The target is an ABC transporter from Streptococcus.

Target sequence: MIEDVIDAINGLIYLIEKFKINGLQVQVDYLKHLEQELRENSVPDLTTRQKMTIYNQLFPPRGGLSDINYWTNDFESRKQINEQLNTLKTVISDYLLLD

Starting nanobody binder, numbered sequentially along the chain: QVQLVETGGGLVQPGGSLRLSCTASGFTFSIAFMRWVRQAPGKGLEWLSGILNIGGYTTYADSVKGRFTISRDNAKNTLYLQMNSLQPDDTAVYFCAAITSIRDPRRGRSGYKTYWGQGTQVTVSS

The predicted pose of the binder on its target:
Amino acid sequence: MIEDVIDAINGLIYLIEKFKINGLQVQVDYLKHLEQELRENSVPDLTTRQKMTIYNQLFPPRGGLSDINYWTNDFESRKQINEQLNTLKTVISDYLLLD
Amino acid sequence: QVQLVETGGGLVQPGGSLRLSCTASGFTFSIAFMRWVRQAPGKGLEWLSGILNIGGYTTYADSVKGRFTISRDNAKNTLYLQMNSLQPDDTAVYFCAAITSIRDPRRGRSGYKTYWGQGTQVTVSS
Repeated sequence: MIEDVIDAINGLIYLIEKFKINGLQVQVDYLKHLEQELRENSVPDLTTRQKMTIYNQLFPPRGGLSDINYWTNDFESRKQINEQLNTLKTVISDYLLLD
Repeated sequence: QVQLVETGGGLVQPGGSLRLSCTASGFTFSIAFMRWVRQAPGKGLEWLSGILNIGGYTTYADSVKGRFTISRDNAKNTLYLQMNSLQPDDTAVYFCAAITSIRDPRRGRSGYKTYWGQGTQVTVSS
């Protein structure tokens, strides 16, 4: 469902901002743009070219969401936050990589 | 075997309240992105609300914002939906759903899996 992708985008932005994960401002800007596009243009869906353009900005070979990781001394918090980041980014990347 | 079981539905008068519960098993509830969805008679699925496993982030559809409250108790593997100020248009089957990442070591990327409950009927009499 497209609402799953929209929820994942907003959840990921929330976590990045709440936990002050640095170095991702470009990706946050692209996430906000993608969210707006999905809300306004859900029919028709984004083209394969549009998806790959957004994907390359969000998931560059180094950095971006590909390398997203939160560090804290508390192991349980670190584990739970990073598992949520992984779930949310995976929903987004799967959407962008599907034809 | 994954199960999501909704309870708490029933018949209620307009203006009334109900609390739905969704009890989960067969997956790690504490890391799942949880949500409520409903289907009114003769209509498609309507997303209602979502909640992260880490507290503080909840989302609501405009149609239920201010009237419905999502919450979770990770110790009990249970998701809740408090529904206040119910109206006849809220009559529907209410489903809980869980989204979690899955890992496939044979592929270079993760995927996700969505699990659904069987639903519980809520009827608001006019």

All structures and outcomes here are computed predictions, not experimental measurements.

## Mutant 1

Q: Is Leu52Phe expected to increase the binder's affinity for the target?

A: No, a decrease is expected relative to the parent, meaning the best design so far. The binder's Leu52, in CDR2, rests against target Leu15, Gln84 and Leu88. With phenylalanine there, no reliable binding pose emerges, so the larger ring may fit poorly in this setting.

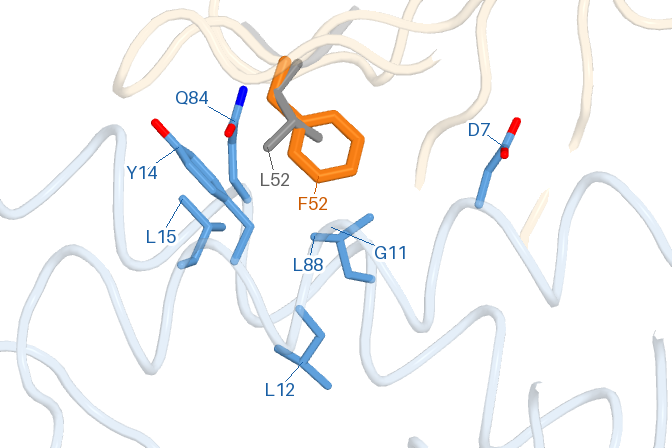
Leu52Phe, with the old side chain gray, the new one orange, and target residues including Leu15, Gln84 and Leu88 blue. Here and below, any dashes link polar atoms that lie close in one sampled model; the text counts only contacts that most of the models share.

## Mutant 2

Q: What happens to binding when the binder carries Tyr57Phe?

A: Binding is predicted to deteriorate. Tyr57 in CDR2 lies against target Asn10, Gly11 and Tyr14, while the mutant's placement is uncertain. Only a hydroxyl is removed, and the parent's contacts don't explain why it matters.

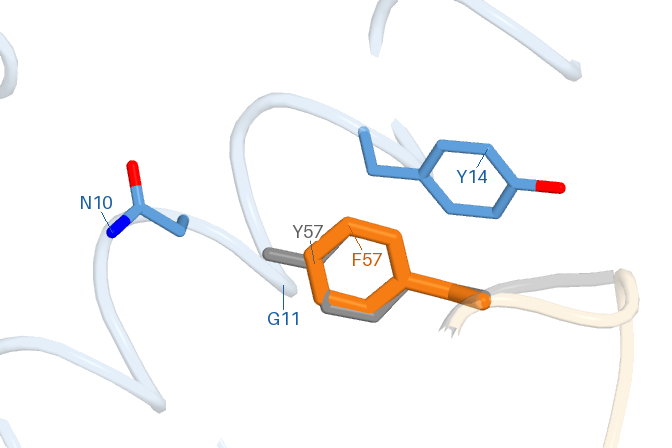
Tyr57Phe beside target Asn10, Gly11 and Tyr14.

## Mutant 3

Q: What is the verdict on Arg35Gln/Leu52Val/Ser101Phe/Gly111Ser?

A: Strongly detrimental in the prediction, with no dependable pose. Neutral glutamine cannot keep the salt bridge from CDR1's Arg35 to target Asp4, and phenylalanine lacks the hydroxyl of CDR3's Ser101, which hydrogen-bonds to target Asn86 and Thr87. Either loss could matter, as could the smaller side chain at binder position 52.

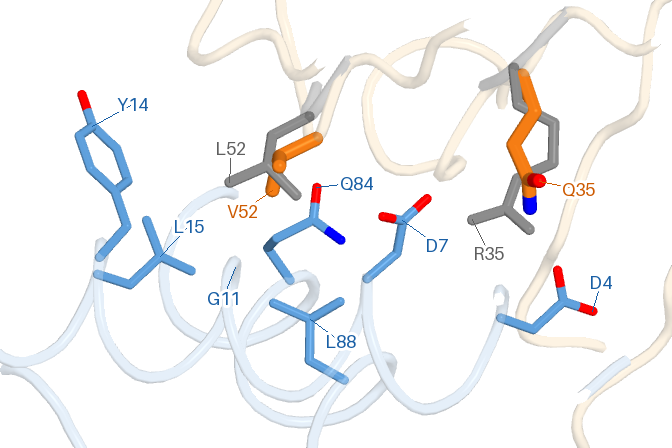
Leu52Val and Arg35Gln laid onto the parent's pose, near target Asp4, Leu15 and Leu88.

## Mutant 4

Q: Is Asn53Tyr/Ile54Leu/Tyr57Pro/Thr100Ser affinity-enhancing, affinity-reducing or affinity-neutral?

A: Affinity-reducing, as modelled. In the parent's CDR2, Asn53 makes a backbone hydrogen bond to target Gln84, and Ile54 nestles against target Phe19, Gln80 and Ile81. The mutant cannot be placed reliably. Proline may distort the loop, though its effect isn't isolated.

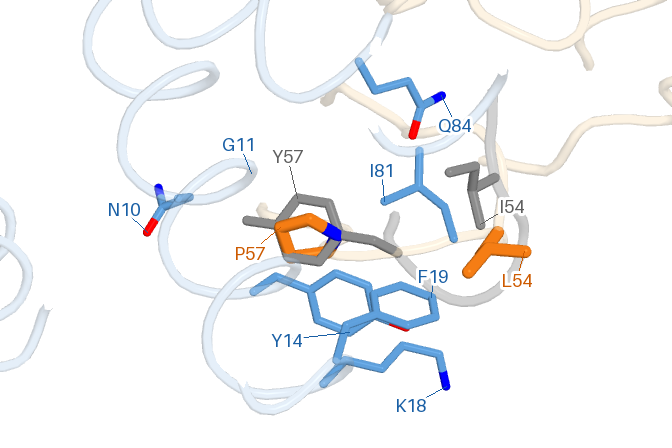
Ile54Leu and Tyr57Pro near target Tyr14, Phe19 and Ile81.

## Mutant 5

Q: Does Ser101Tyr undermine what the parent already does well?

A: Yes, predicted binding weakens. The binder's small Ser101 hydrogen-bonds to target Asn86 and Thr87. Tyrosine carries its hydroxyl much farther out, perhaps too far for those partners, and no convincing pose results.

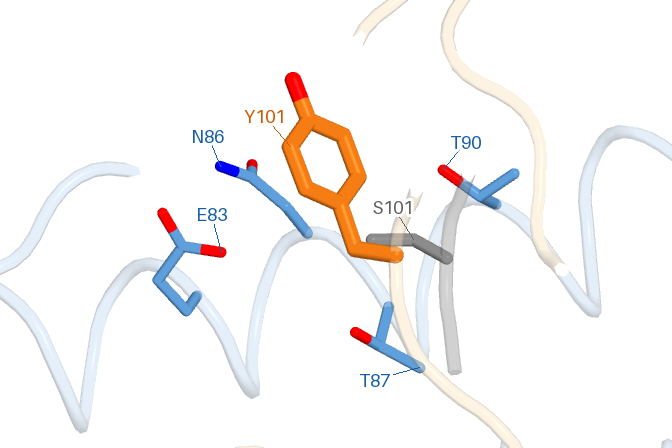
Ser101Tyr beside target Asn86 and Thr87.

## Mutant 6

Q: Should we expect Ser110Glu to raise affinity?

A: No, essentially no change is expected, and the parent stays. Both side chains at this CDR3 position only graze target Asn86 and Thr90, so the added charge probably has little to act on.

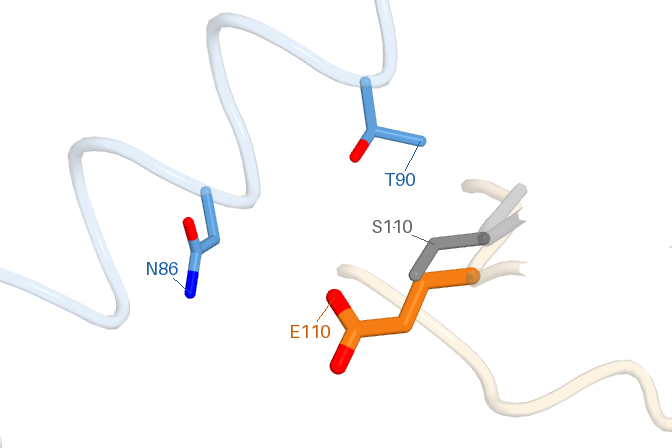
Ser110Glu beside target Asn86 and Thr90.

## Mutant 7

Q: How does binding respond to Phe33Thr/Asn53Leu/Ser101Asn/Arg109Asn?

A: It is predicted to deteriorate, and the pose becomes uncertain. The ring of Phe33 in CDR1 covers target Asp7 and Leu88, and threonine offers much less surface. That is a plausible cause, but the other edits may share the blame.

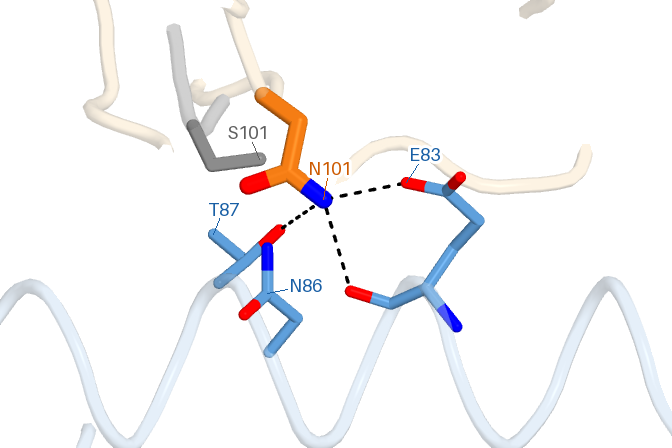
Ser101Asn near target Glu83, Asn86 and Thr87.

## Mutant 8

Q: What is the verdict on Phe29Ser/Ala32Val/Leu52Phe/Ser101Asn?

A: Highly beneficial in the prediction, and this mutant becomes the parent. The binder shifts, and its Phe52 meets target Gly11, Tyr14, Leu15 and Leu88, where glycine's lack of a side chain plausibly leaves room for a ring. Binder Asn101 hydrogen-bonds to target Thr87 but not Asn86. In CDR1, Val32 brushes target Gln84 and Leu88, while Ser29 makes no lasting contact.

Binder Arg35 now also reaches target Glu3 and Asp7, although Ile31 leaves target Glu83. Since Leu52Phe alone fares worse, the gain apparently requires at least one of its companions.

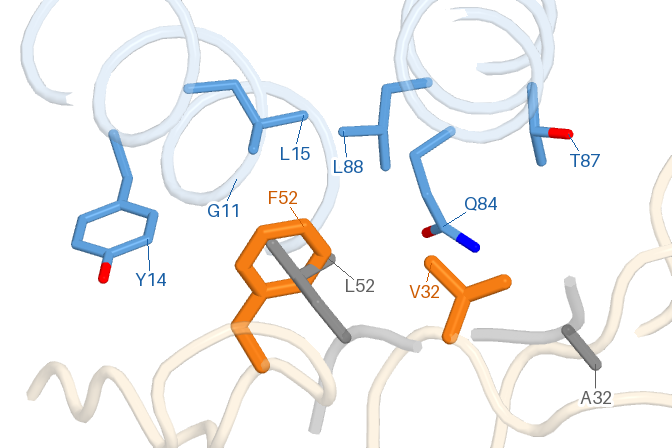
Leu52Phe and Ala32Val near target Gly11, Tyr14, Leu15 and Leu88.

## Mutant 9

Q: Does Val32Ala/Phe52Leu/Asn101Arg/Ser110Pro enhance, reduce or preserve affinity?

A: It reduces predicted affinity. Back as leucine, binder residue 52 loses target Gly11, and Arg101 touches target Thr87 without the hydrogen bond. The pose moves, and binder Arg35 loses its packing against target Asp7. New backbone hydrogen bonds to target Tyr14 and Gln84 apparently fail to compensate.

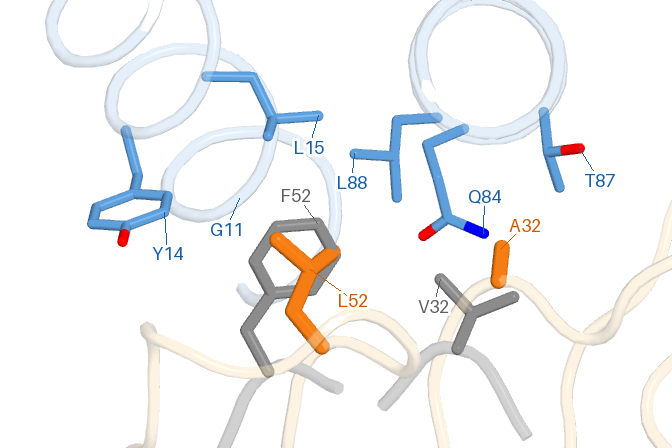
Phe52Leu and Val32Ala near target Gly11, Tyr14 and Thr87.

## Mutant 10

Q: Does Arg35His/Phe52Arg/Gly55Ser/Ile99Arg undercut the parent's strengths?

A: Yes, severely in the prediction, leaving no trustworthy pose. Histidine is shorter than arginine and mostly neutral, so it probably cannot keep the salt bridges to target Asp4 and Asp7. Binder Arg52 would also bring charge toward the target's greasy Leu15 and Leu88.

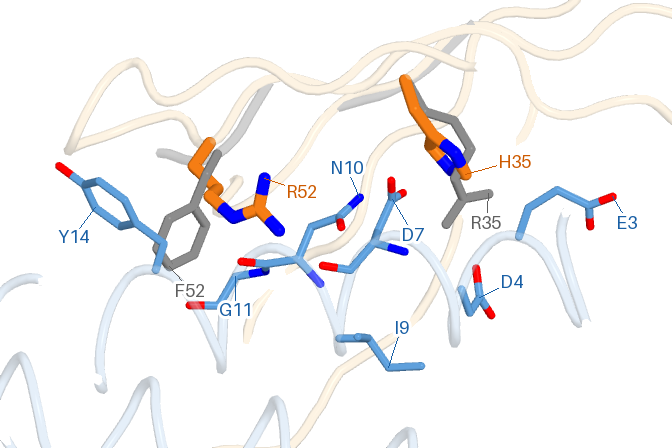
Phe52Arg and Arg35His laid onto the parent's pose, near target Asp4, Asp7 and Tyr14.

## Mutant 11

Q: Is Phe52His expected to increase affinity?

A: No, a large decrease is expected. Binder His52 keeps contact with target Gly11 but loses Tyr14, Leu15 and Leu88. This single edit suggests that a smaller, more polar ring cannot satisfy the hydrophobic patch.

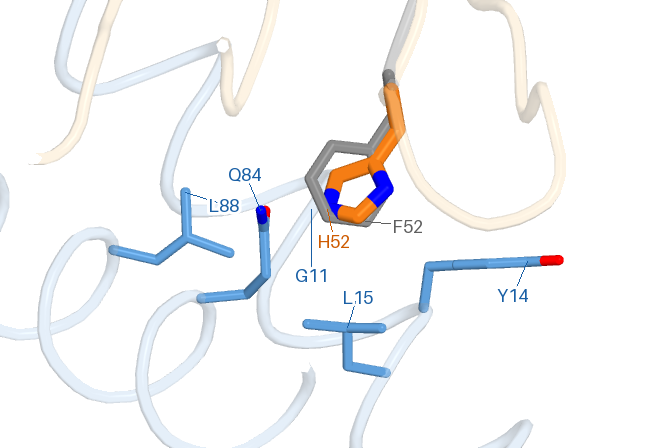
Phe52His among target Gly11, Tyr14, Leu15 and Leu88.

## Mutant 12

Q: What happens to binding with Tyr57Gly/Ile99Phe/Ser110Tyr/Tyr112Pro?

A: Modelled binding deteriorates. Binder Gly57 loses target Asn10 and only skims Tyr14, while Pro112 in CDR3 gives up target Thr90 and Val91. Binder Phe99 picks up that valine, but the loss of both tyrosine rings may outweigh it.

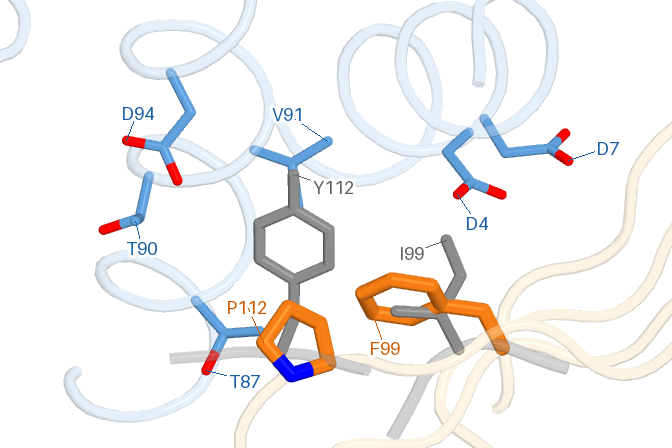
Ile99Phe and Tyr112Pro near target Asp4, Thr90 and Val91.

## Mutant 13

Q: What is the verdict on Arg35Tyr?

A: Strongly detrimental, as computed. Binder Arg35 lies against target Glu3 and forms salt bridges with Asp4 and Asp7. Uncharged tyrosine yields no credible pose, suggesting that this acidic cluster needs a positive partner.

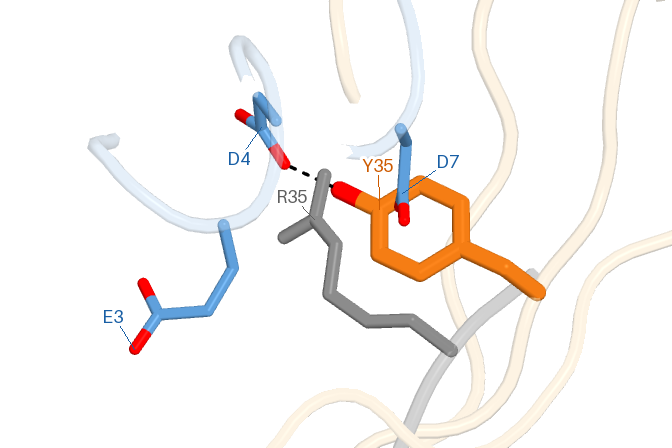
Arg35Tyr beside target Glu3, Asp4 and Asp7.

## Mutant 14

Q: Is Val32Ala/Phe33Trp/Phe52Leu/Asn101Arg affinity-enhancing, affinity-reducing or affinity-neutral?

A: Sharply affinity-reducing in the prediction. Binder Trp33 spreads across target Asp4, Asp7, Leu88 and Val91, but the pose shifts. Binder Leu52 retains only target Gly11, Arg101 lacks the hydrogen bond to target Thr87, and Arg35 loses packing against target Glu3 and Asp7. The bulky tryptophan may gain its contacts at its neighbors' expense.

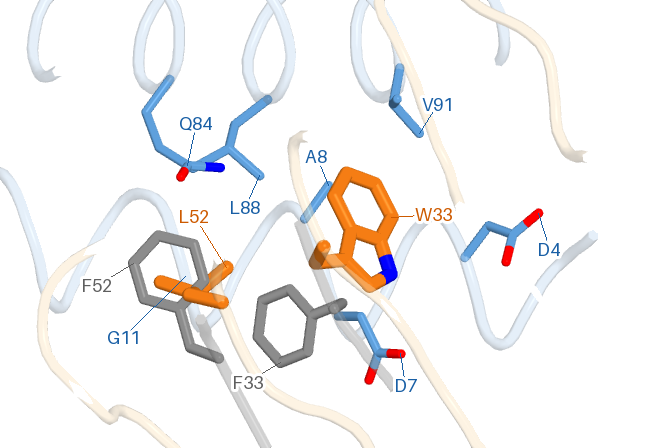
Phe33Trp and Phe52Leu near target Asp7, Gly11, Leu88 and Val91.

## Mutant 15

Q: Does Ile99Leu undermine what the parent does well?

A: No, it builds on it, improving predicted binding and becoming the parent. Either side chain at this CDR3 position sits against target Asp4, so direct contacts don't explain the gain. Moving the branch point may let binder Phe33 settle differently, since that ring trades target Gly11 for Asp4 and Ala8.

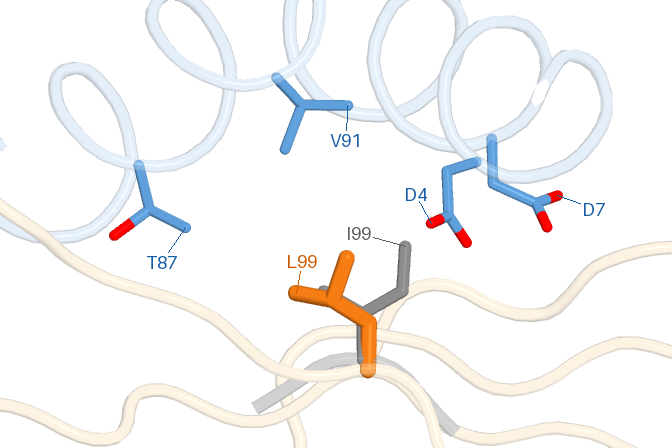
Ile99Leu near target Asp4, Asp7 and Val91.

## Mutant 16

Q: Is higher affinity expected from Arg35Gly/Tyr57Ile/Asn101Phe/Thr114Asn?

A: No, a steep drop is expected, and the binder's position is unresolved. Glycine cannot form the salt bridges to target Asp4 and Asp7, probably a major cost. The edits also replace binder residues that contact target Tyr14 and hydrogen-bond to target Thr87 and Asp4.

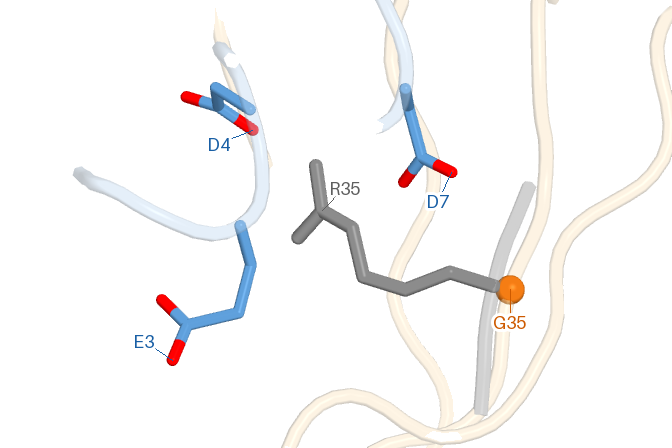
Arg35Gly laid onto the parent's pose, beside target Glu3, Asp4 and Asp7.

## Mutant 17

Q: What becomes of binding with Phe33Asn/Ile54Lys/Thr59Tyr/Ser110Asp?

A: It is predicted to deteriorate. Binder Asn33 and Tyr59 both hydrogen-bond to target Asp7, but Phe33's broad packing is gone. Binder Lys54 loses target Leu15, and Asp110 lacks the parent's hydrogen bond to target Thr87. The new polar contacts seem not to repay these losses.

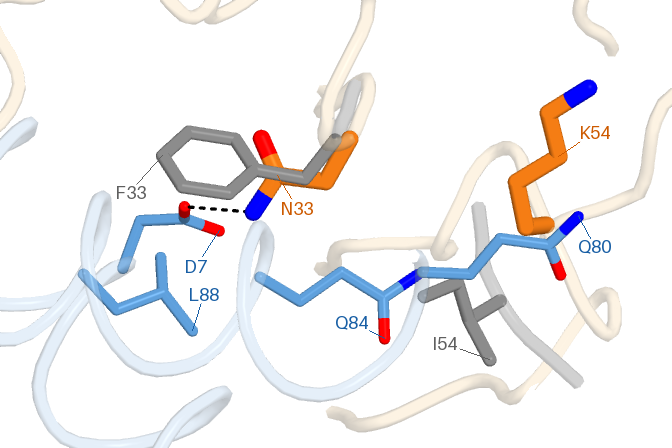
Ile54Lys and Phe33Asn, with the parent laid onto the new pose, near target Asp7, Gln80, Gln84 and Leu88.

## What the target wants

The best design is mutant 15, which carries Phe29Ser/Ala32Val/Leu52Phe/Ile99Leu/Ser101Asn. It has a confidently modelled interface and is predicted to bind far better than the start.

Final sequence: QVQLVETGGGLVQPGGSLRLSCTASGFTSSIVFMRWVRQAPGKGLEWLSGIFNIGGYTTYADSVKGRFTISRDNAKNTLYLQMNSLQPDDTAVYFCAALTNIRDPRRGRSGYKTYWGQGTQVTVSS

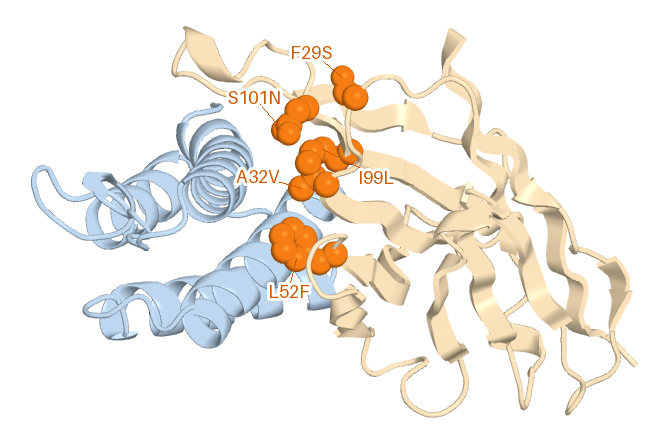
The final complex, with the target pale blue, the binder pale orange and side chains that differ from the start as orange spheres.

The predictions favor arginine at binder position 35, facing the target's acidic Glu3, Asp4 and Asp7. They also favor hydrophobic cover on the target's helices: binder Phe33 over target Ala8 and Leu88, Leu99 against target Asp4, and Phe52 over target Gly11, Tyr14, Leu15 and Leu88. Phe52 is favored only alongside the edits that arrive with it.

Around that core, the best design keeps Tyr57 against target Tyr14, Tyr112 against target Thr90 and Val91, and a compact hydrogen-bonding residue at 101 for target Thr87. Single edits argue against tyrosine at binder positions 35 or 101, histidine at 52 and phenylalanine at 57. Combined edits warn, less firmly, against resizing Phe33 or stripping the rings from 57 and 112.